# Side-chain swaps in a minibinder against a Burkholderiaceae antitoxin domain

The target is the antitoxin Xre/MbcA/ParS-like toxin-binding domain-containing protein from Burkholderiaceae.

Target sequence: MEDFPKGWEEVVKFMRTKWIDNDITRELSRRVSDPEIAVVIWGCMEDDSLPWLDYKMPAAGRKKPIDLLKSEKGRAEIRWILISNPWWPALGKRSEPN

Starting minibinder: SKKEEYRKKVEEKMAELEKIVAKGVYSQKDRRDFKMLALAFLYYATEFAKTQKSKKKAKYLLKAVDQAFKASKKAKSLEEVLEILQNLQKELFA

This is the structural model for those sequences.
Amino acid sequence: MEDFPKGWEEVVKFMRTKWIDNDITRELSRRVSDPEIAVVIWGCMEDDSLPWLDYKMPAAGRKKPIDLLKSEKGRAEIRWILISNPWWPALGKRSEPN
Amino acid sequence: SKKEEYRKKVEEKMAELEKIVAKGVYSQKDRRDFKMLALAFLYYATEFAKTQKSKKKAKYLLKAVDQAFKASKKAKSLEEVLEILQNLQKELFA
């Protein structure tokens, strides 16, 4: 698994256009040290961003995103998770079919 | 020009998106590639919209891009997303 998915830079560029200054994005910036990852989390999840950081992800052995974000290996895993989900089934939302 | 450069990028991403949907059956890699291409398309659509001389037209197109992004997040299939982006492209180049 490569540290950065192909096309990650372009995804970040688009999600930066959606970044706004609010209570959620300030807390995201505080908790997520990688600014590109914080931007993509916000663009994908908006109001679900902060709860997602503490969500025990079944596809990652019930690891929490906030714990994975502490290492470069975990950050690479998060990048792949963020681009691999269909059009963003947030917590409790229906997934896009394969 | 920057306008023409961004137009070409929008067209390139659209061609790549159409190529994937033309397969009719999609691997997991196809779905990941499609999502990344769609987000790249939306980025270049945003930059193209900013090149409009009319501020009114630029604001209208930027809103259209945002609405296409939101609609794409709710879409049920790759074909539905492609249609949303094709309609956006028609507005961009009108």

Every structure and every effect on binding described here is computed, not measured.

## Variant 1: Phe69Tyr

Binder Phe69, in helix 3, rests against target Phe14, Met15 and Lys18. What does adding a hydroxyl with Phe69Tyr do?

Prediction: The modelled interface improves. Tyrosine keeps those contacts and hydrogen bonds to the backbone of target Gly43, which probably anchors the ring. This variant becomes the template, the design on which further swaps are made.

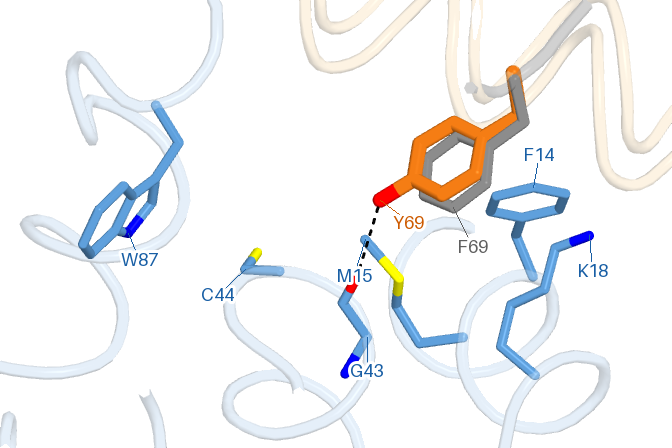
Phe69Tyr with target Phe14, Met15, Lys18 and Gly43, showing the old side chain in gray, the new in orange and target residues in blue. Dashes in these pictures mark polar contacts in a single prediction; the text counts only contacts that most of the models share.

## Variant 2: Lys13Met

In helix 1, binder Lys13 forms a salt bridge with target Glu10. How does the uncharged Lys13Met compare?

Prediction: The swap is expected to hurt and is dropped. Methionine finds no lasting contact with the target, so the likely cost is a charge pair lost with nothing in return.

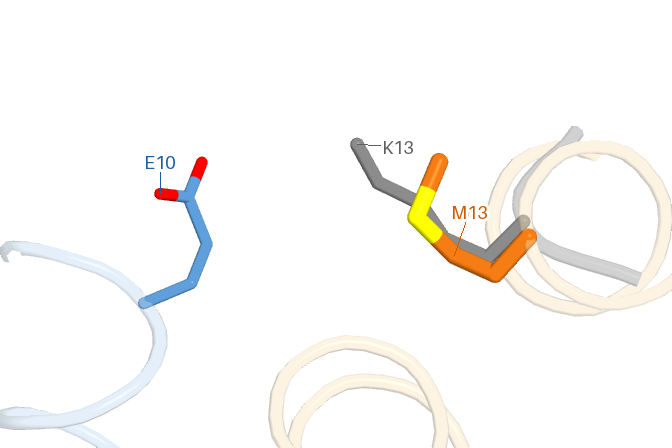
Binder Lys13Met with target Glu10.

## Variant 3: Lys56Glu and Ser72Val

Neither Lys56 nor Ser72, both in binder helix 3, touches the target consistently in the template. What follows from combining Lys56Glu and Ser72Val?

Prediction: The calculation favors the pair, and both enter the template. Val72 lies against target Trp87, while Glu56 has no regular partner. A nonpolar contact with the indole ring is a plausible explanation, but neither swap is tested alone.

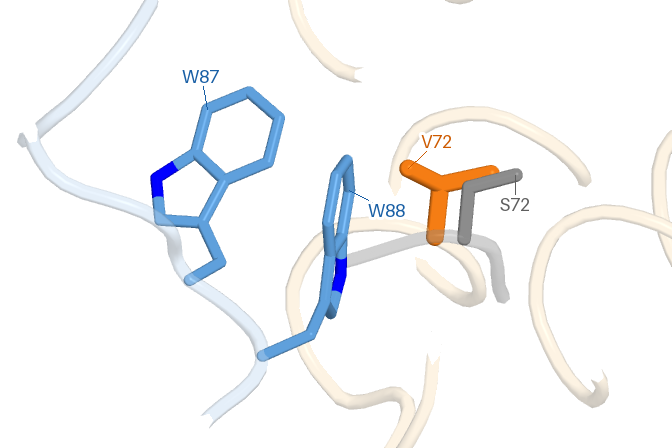
Ser72Val with target Trp87 and Trp88.

## Variant 4: Gln28Leu

Binder Gln28, in helix 2, only grazes target Ser84. Does Gln28Leu make a difference?

Prediction: The modelled interface deteriorates, so Gln28 stays. Leucine makes no persistent target contact, and so small a change in contacts does not clearly explain the result.

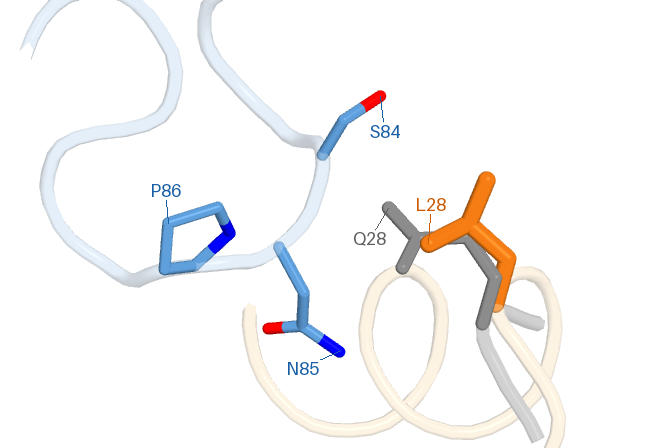
Gln28Leu with target Ser84, Asn85 and Pro86.

## Variant 5: Tyr43His and Leu78Ile

Binder Tyr43, in helix 2, leans on target Lys13 and Phe14, while Leu78 in helix 4 has no stable target contact. How do Tyr43His and Leu78Ile fare together?

Prediction: The pair is predicted to be deleterious and is set aside. His43 touches target Glu10, Lys13 and Phe14, Ile78 remains unengaged, and binder Lys13 loses its salt bridge to target Glu10. The smaller, more polar ring may cover this patch less well, though an effect of Ile78 on the binder's fold cannot be excluded.

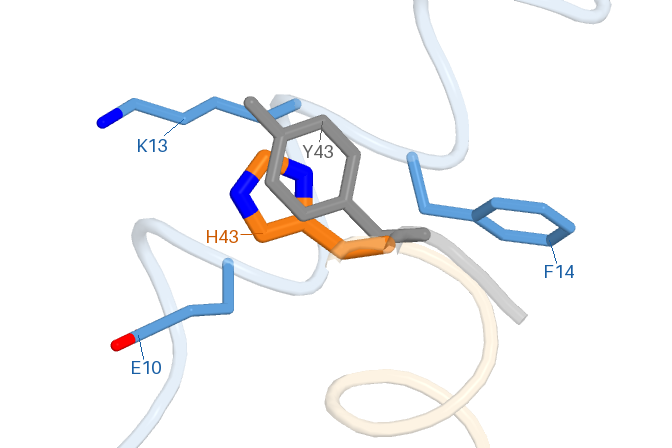
Tyr43His with target Glu10, Lys13 and Phe14.

## Variant 6: Arg31Ile and Lys35Trp

In binder helix 2, Arg31 has no regular target partner, whereas Lys35 hydrogen bonds to the backbone of target Leu82 and lies along Ile83, Trp87 and Trp88. What happens with Arg31Ile plus Lys35Trp?

Prediction: The calculation disfavors this variant, and the template stands. Trp35 meets target Ile83, Pro86 and Trp88 but lacks the hydrogen bond, and Ile31 gains no contact. Aromatic bulk may be a poor substitute for lysine's flexible reach to a backbone carbonyl, although the two swaps cannot be separated.

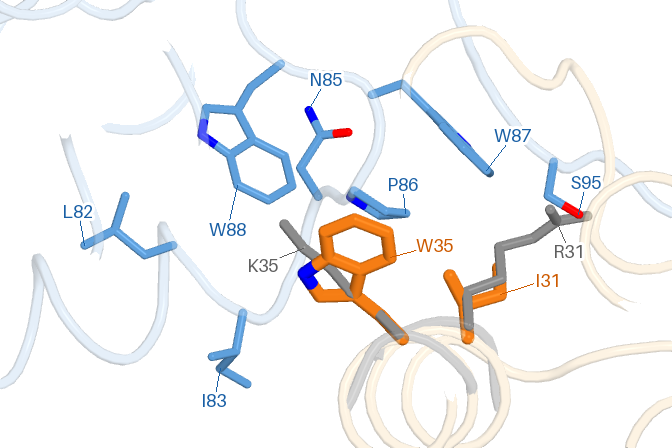
Lys35Trp and Arg31Ile with target Leu82, Ile83, Pro86, Trp87 and Trp88.

## Variant 7: Arg32Tyr

Binder Arg32, in helix 2, lies across target Trp80 and Ile83. What does an aromatic ring do there, as Arg32Tyr?

Prediction: The swap is expected to hurt considerably, and Arg32 is retained. Tyrosine touches the same residues, while the salt bridge from binder Lys13 to target Glu10 disappears. Arginine's charge or flexibility may matter, but the local contacts do not account for so large a decline.

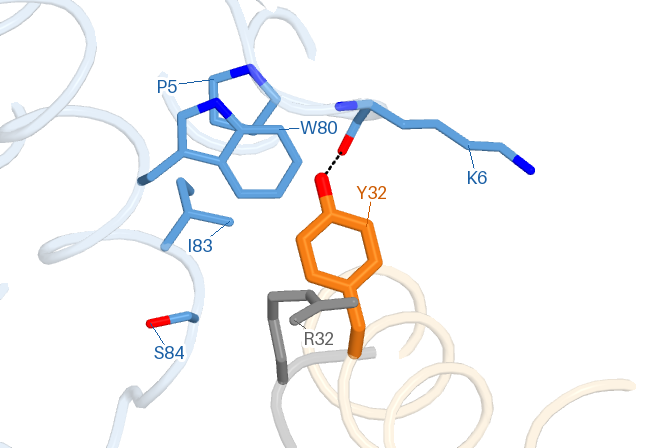
Arg32Tyr with target Trp80, Ile83 and Ser84.

## Variant 8: Val72Lys

Binder Val72 sits against target Trp87. How does the long, charged side chain of Val72Lys compare?

Prediction: The modelled interface deteriorates sharply, so valine stays. Lys72 merely brushes target Pro86 and Trp87. Elsewhere, binder Lys35 gains contact with target Ser84, and binder Lys13 loses its salt bridge. The site appears to suit a compact nonpolar group better than either serine or lysine.

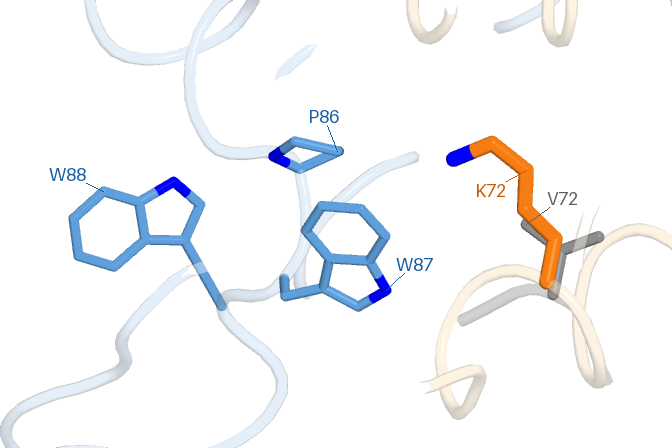
Val72Lys with target Pro86, Trp87 and Trp88.

## Variant 9: Tyr69Asn

Binder Tyr69 contacts target Phe14, Met15 and Lys18 and hydrogen bonds to the Gly43 backbone. What comes of a smaller polar residue, Tyr69Asn?

Prediction: The swap is strongly disfavored by the calculation and is discarded. The binder can no longer be placed reliably on the target, so no new contacts can be described. Asparagine probably lacks both the surface to cover the nonpolar patch and the length to reach that backbone.

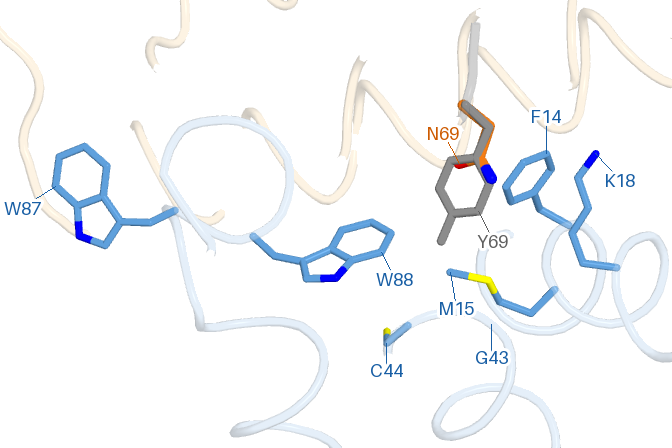
Tyr69Asn with target Phe14, Met15, Lys18 and Gly43.

## Variant 10: Lys73Glu

In helix 3, binder Lys73 makes a salt bridge with target Glu46. What is the effect of reversing its charge with Lys73Glu?

Prediction: The reversal is predicted to be highly deleterious, and the template keeps Lys73. No dependable bound arrangement emerges. The likely cause is that attraction to target Glu46 turns into repulsion between carboxylates.

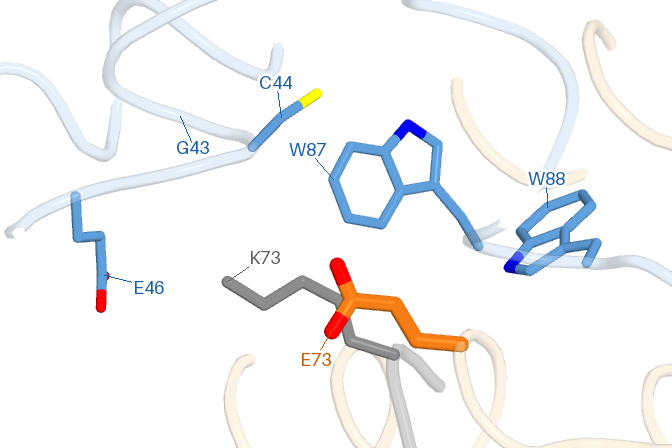
Lys73Glu with target Gly43, Glu46 and Trp87.

## Variant 11: Met36Glu

Binder Met36, in helix 2, nestles against target Lys6, Gly7 and Ile83. How does this site respond to Met36Glu?

Prediction: The swap is expected to hurt, so Met36 remains. Glutamate hydrogen bonds to the backbone of target Gly7 and touches Gly7 and Ile83, but no longer Lys6. The new bond may not repay the cost of stripping water from a carboxylate.

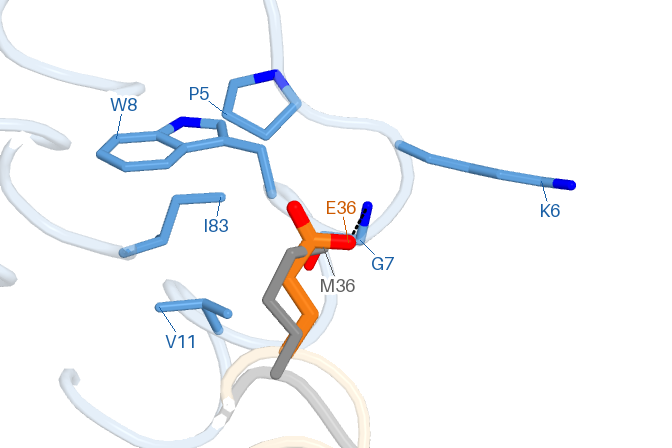
Met36Glu with target Lys6, Gly7 and Ile83.

## Variant 12: Arg32Leu and Tyr69Asn

Binder Arg32 contacts target Trp80 and Ile83, while binder Tyr69 engages target Phe14, Met15, Lys18 and Gly43. What if Arg32Leu accompanies Tyr69Asn?

Prediction: The modelled interface deteriorates greatly, and neither swap is kept. The binder's position is too uncertain to assign contacts. Tyr69Asn alone has a similar effect and could explain this one, so little can be learned about Leu32.

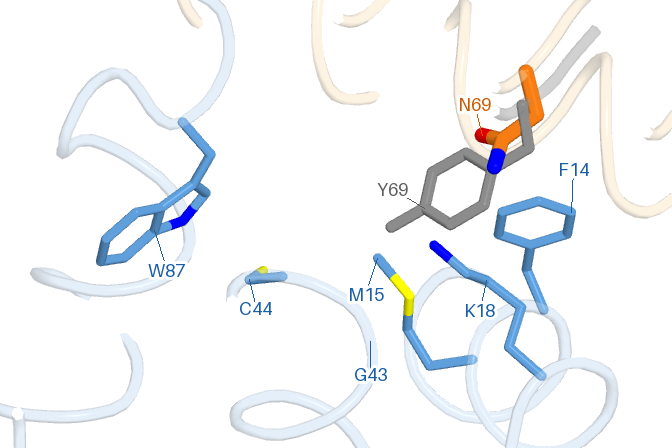
Tyr69Asn with target Phe14, Met15, Lys18 and Trp87.

## Variant 13: Lys35Phe and Leu42Ile

Binder Lys35 bonds to the backbone of target Leu82 and touches Ile83, Trp87 and Trp88. Further along helix 2, binder Leu42 meets target Phe14. What do Lys35Phe and Leu42Ile do together?

Prediction: The calculation strongly disfavors the pair, leaving the template as it is. No trustworthy placement of the binder results. Phenylalanine cannot supply lysine's hydrogen bond, and beta-branched isoleucine may fit the helix less well, so either or both could be responsible.

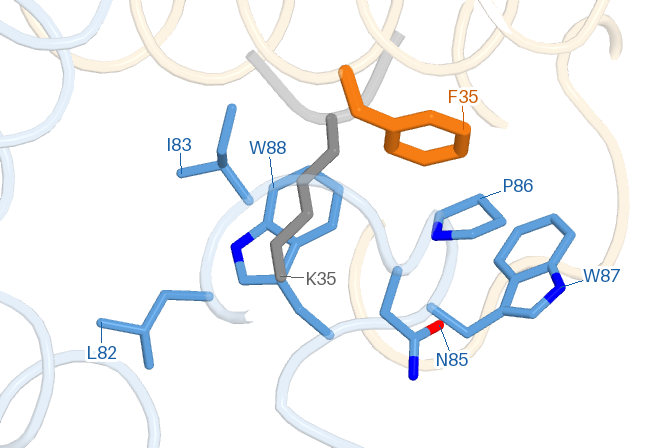
Lys35Phe with target Leu82, Ile83, Trp87 and Trp88.

## Variant 14: Lys73Ile

Binder Lys73 pairs with target Glu46. What happens when Lys73Ile makes the position nonpolar?

Prediction: The swap is expected to hurt substantially and is not adopted. Isoleucine has no lasting target contact. Binder Lys13 also loses its salt bridge, and binder Arg32 parts from target Trp80 and Ile83. Together with Lys73Glu, this suggests that the positive charge at 73 helps position the whole binder.

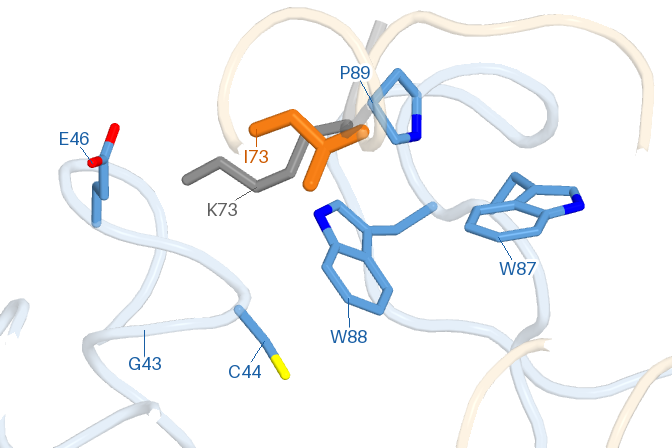
Lys73Ile with target Glu46, Trp87 and Trp88.

## Variant 15: Ala40Met

Binder Ala40, in helix 2, touches target Glu10. How does a longer side chain, Ala40Met, fare?

Prediction: The swap is predicted to be beneficial and joins the template. Met40 reaches target Gly7 as well as Glu10. Binder Phe34 now meets target Trp87, and binder Tyr43 meets target Glu10. Flexible methionine probably fills spare room, and the added packing seems to outweigh the accompanying loss of the salt bridge from binder Lys13.

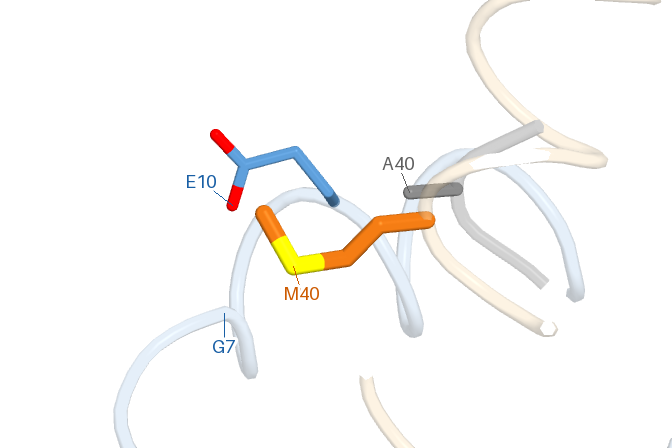
Ala40Met with target Gly7 and Glu10.

## Variant 16: Met40His

Binder Met40 now spans target Gly7 and Glu10. What does the polar ring of Met40His change?

Prediction: The modelled interface deteriorates markedly, so methionine stays. Histidine touches target Gly7 and hydrogen bonds to its backbone, but gives up Glu10. Binder Phe34 leaves target Trp87, while binder Arg31 gains hydrogen bonds to the backbone of target Pro97 and Asn98. A rigid ring may fit this space less well than alanine or methionine, shifting the binder despite the extra bonds.

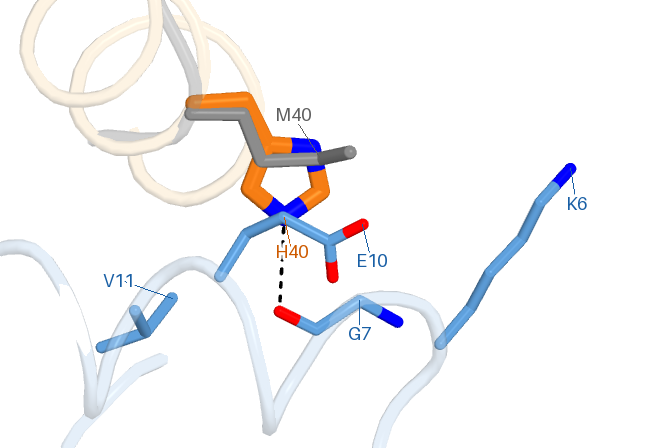
Met40His with target Lys6, Gly7, Glu10 and Val11.

## Variant 17: Met36Leu and Tyr69Phe

In the current template, binder Met36 touches target Lys6. Binder Tyr69 contacts target Phe14, Met15, Lys18 and Trp88 and bonds to the Gly43 backbone. What results from Met36Leu with Tyr69Phe?

Prediction: The pair is disfavored by the calculation and is dropped. Leu36 trades target Lys6 for Gly7 and Ile83. Phe69 keeps target Phe14, Met15 and Lys18 but loses Trp88 and the hydrogen bond. The missing hydroxyl is a likely contributor, in line with variant 1, though Leu36 may share the blame.

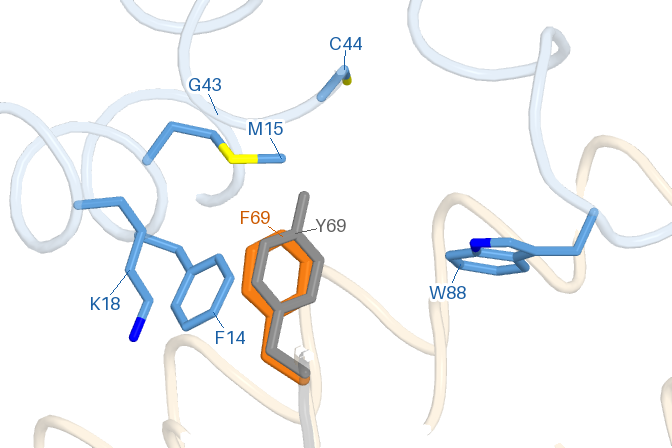
Tyr69Phe with target Phe14, Met15, Lys18, Gly43 and Trp88.

## The resulting design

The best design is variant 15, which carries Ala40Met, Lys56Glu, Phe69Tyr and Ser72Val. The calculation strongly favors it over the starting minibinder, and its interface is modelled with confidence.

Final sequence: SKKEEYRKKVEEKMAELEKIVAKGVYSQKDRRDFKMLALMFLYYATEFAKTQKSKEKAKYLLKAVDQAYKAVKKAKSLEEVLEILQNLQKELFA

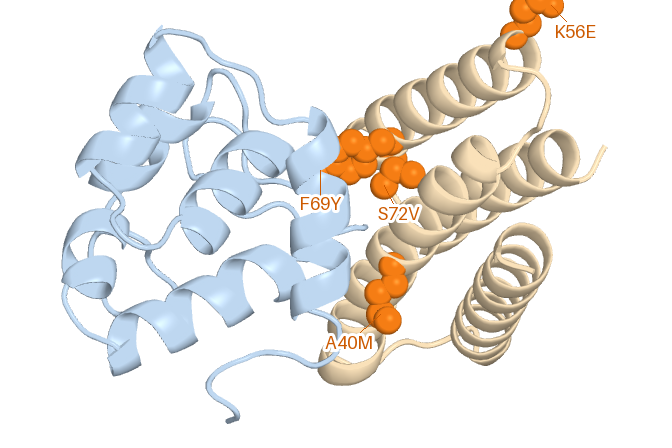
The final complex, with the target in pale blue, the binder in pale orange and side chains that differ from the start as orange spheres.

## What this target wants from a binder

The predictions favor a binder whose helices 2 and 3 cover the nonpolar surfaces around target Phe14 and Met15 and around target Ile83, Trp87 and Trp88. On helix 3, they favor tyrosine at 69 for its ring and its bond to target Gly43, compact nonpolar valine at 72, and positively charged lysine at 73 opposite target Glu46.

On helix 2, they favor long, flexible side chains: arginine at 32, methionine at 36 and 40, and, judging only from paired swaps, lysine at 35 bonding to the target backbone. Paired swaps also suggest retaining binder Leu42 and Tyr43 against target Phe14. Three other binder contacts remain untested: Leu39 in the nonpolar center, Tyr44 bonding to target Glu10, and Asp66 pairing with target Lys18.

The calculations argue against removing the ring at binder position 69 or the positive charge at 73, against glutamate at 36 or lysine at 72, and against the rings tried at 32, 40 and probably 35. They also prefer Gln28 and Lys13 on the binder to the nonpolar replacements tried. In these models, a new hydrogen bond is favored where it adds to existing packing, and disfavored where packing is lost along the way.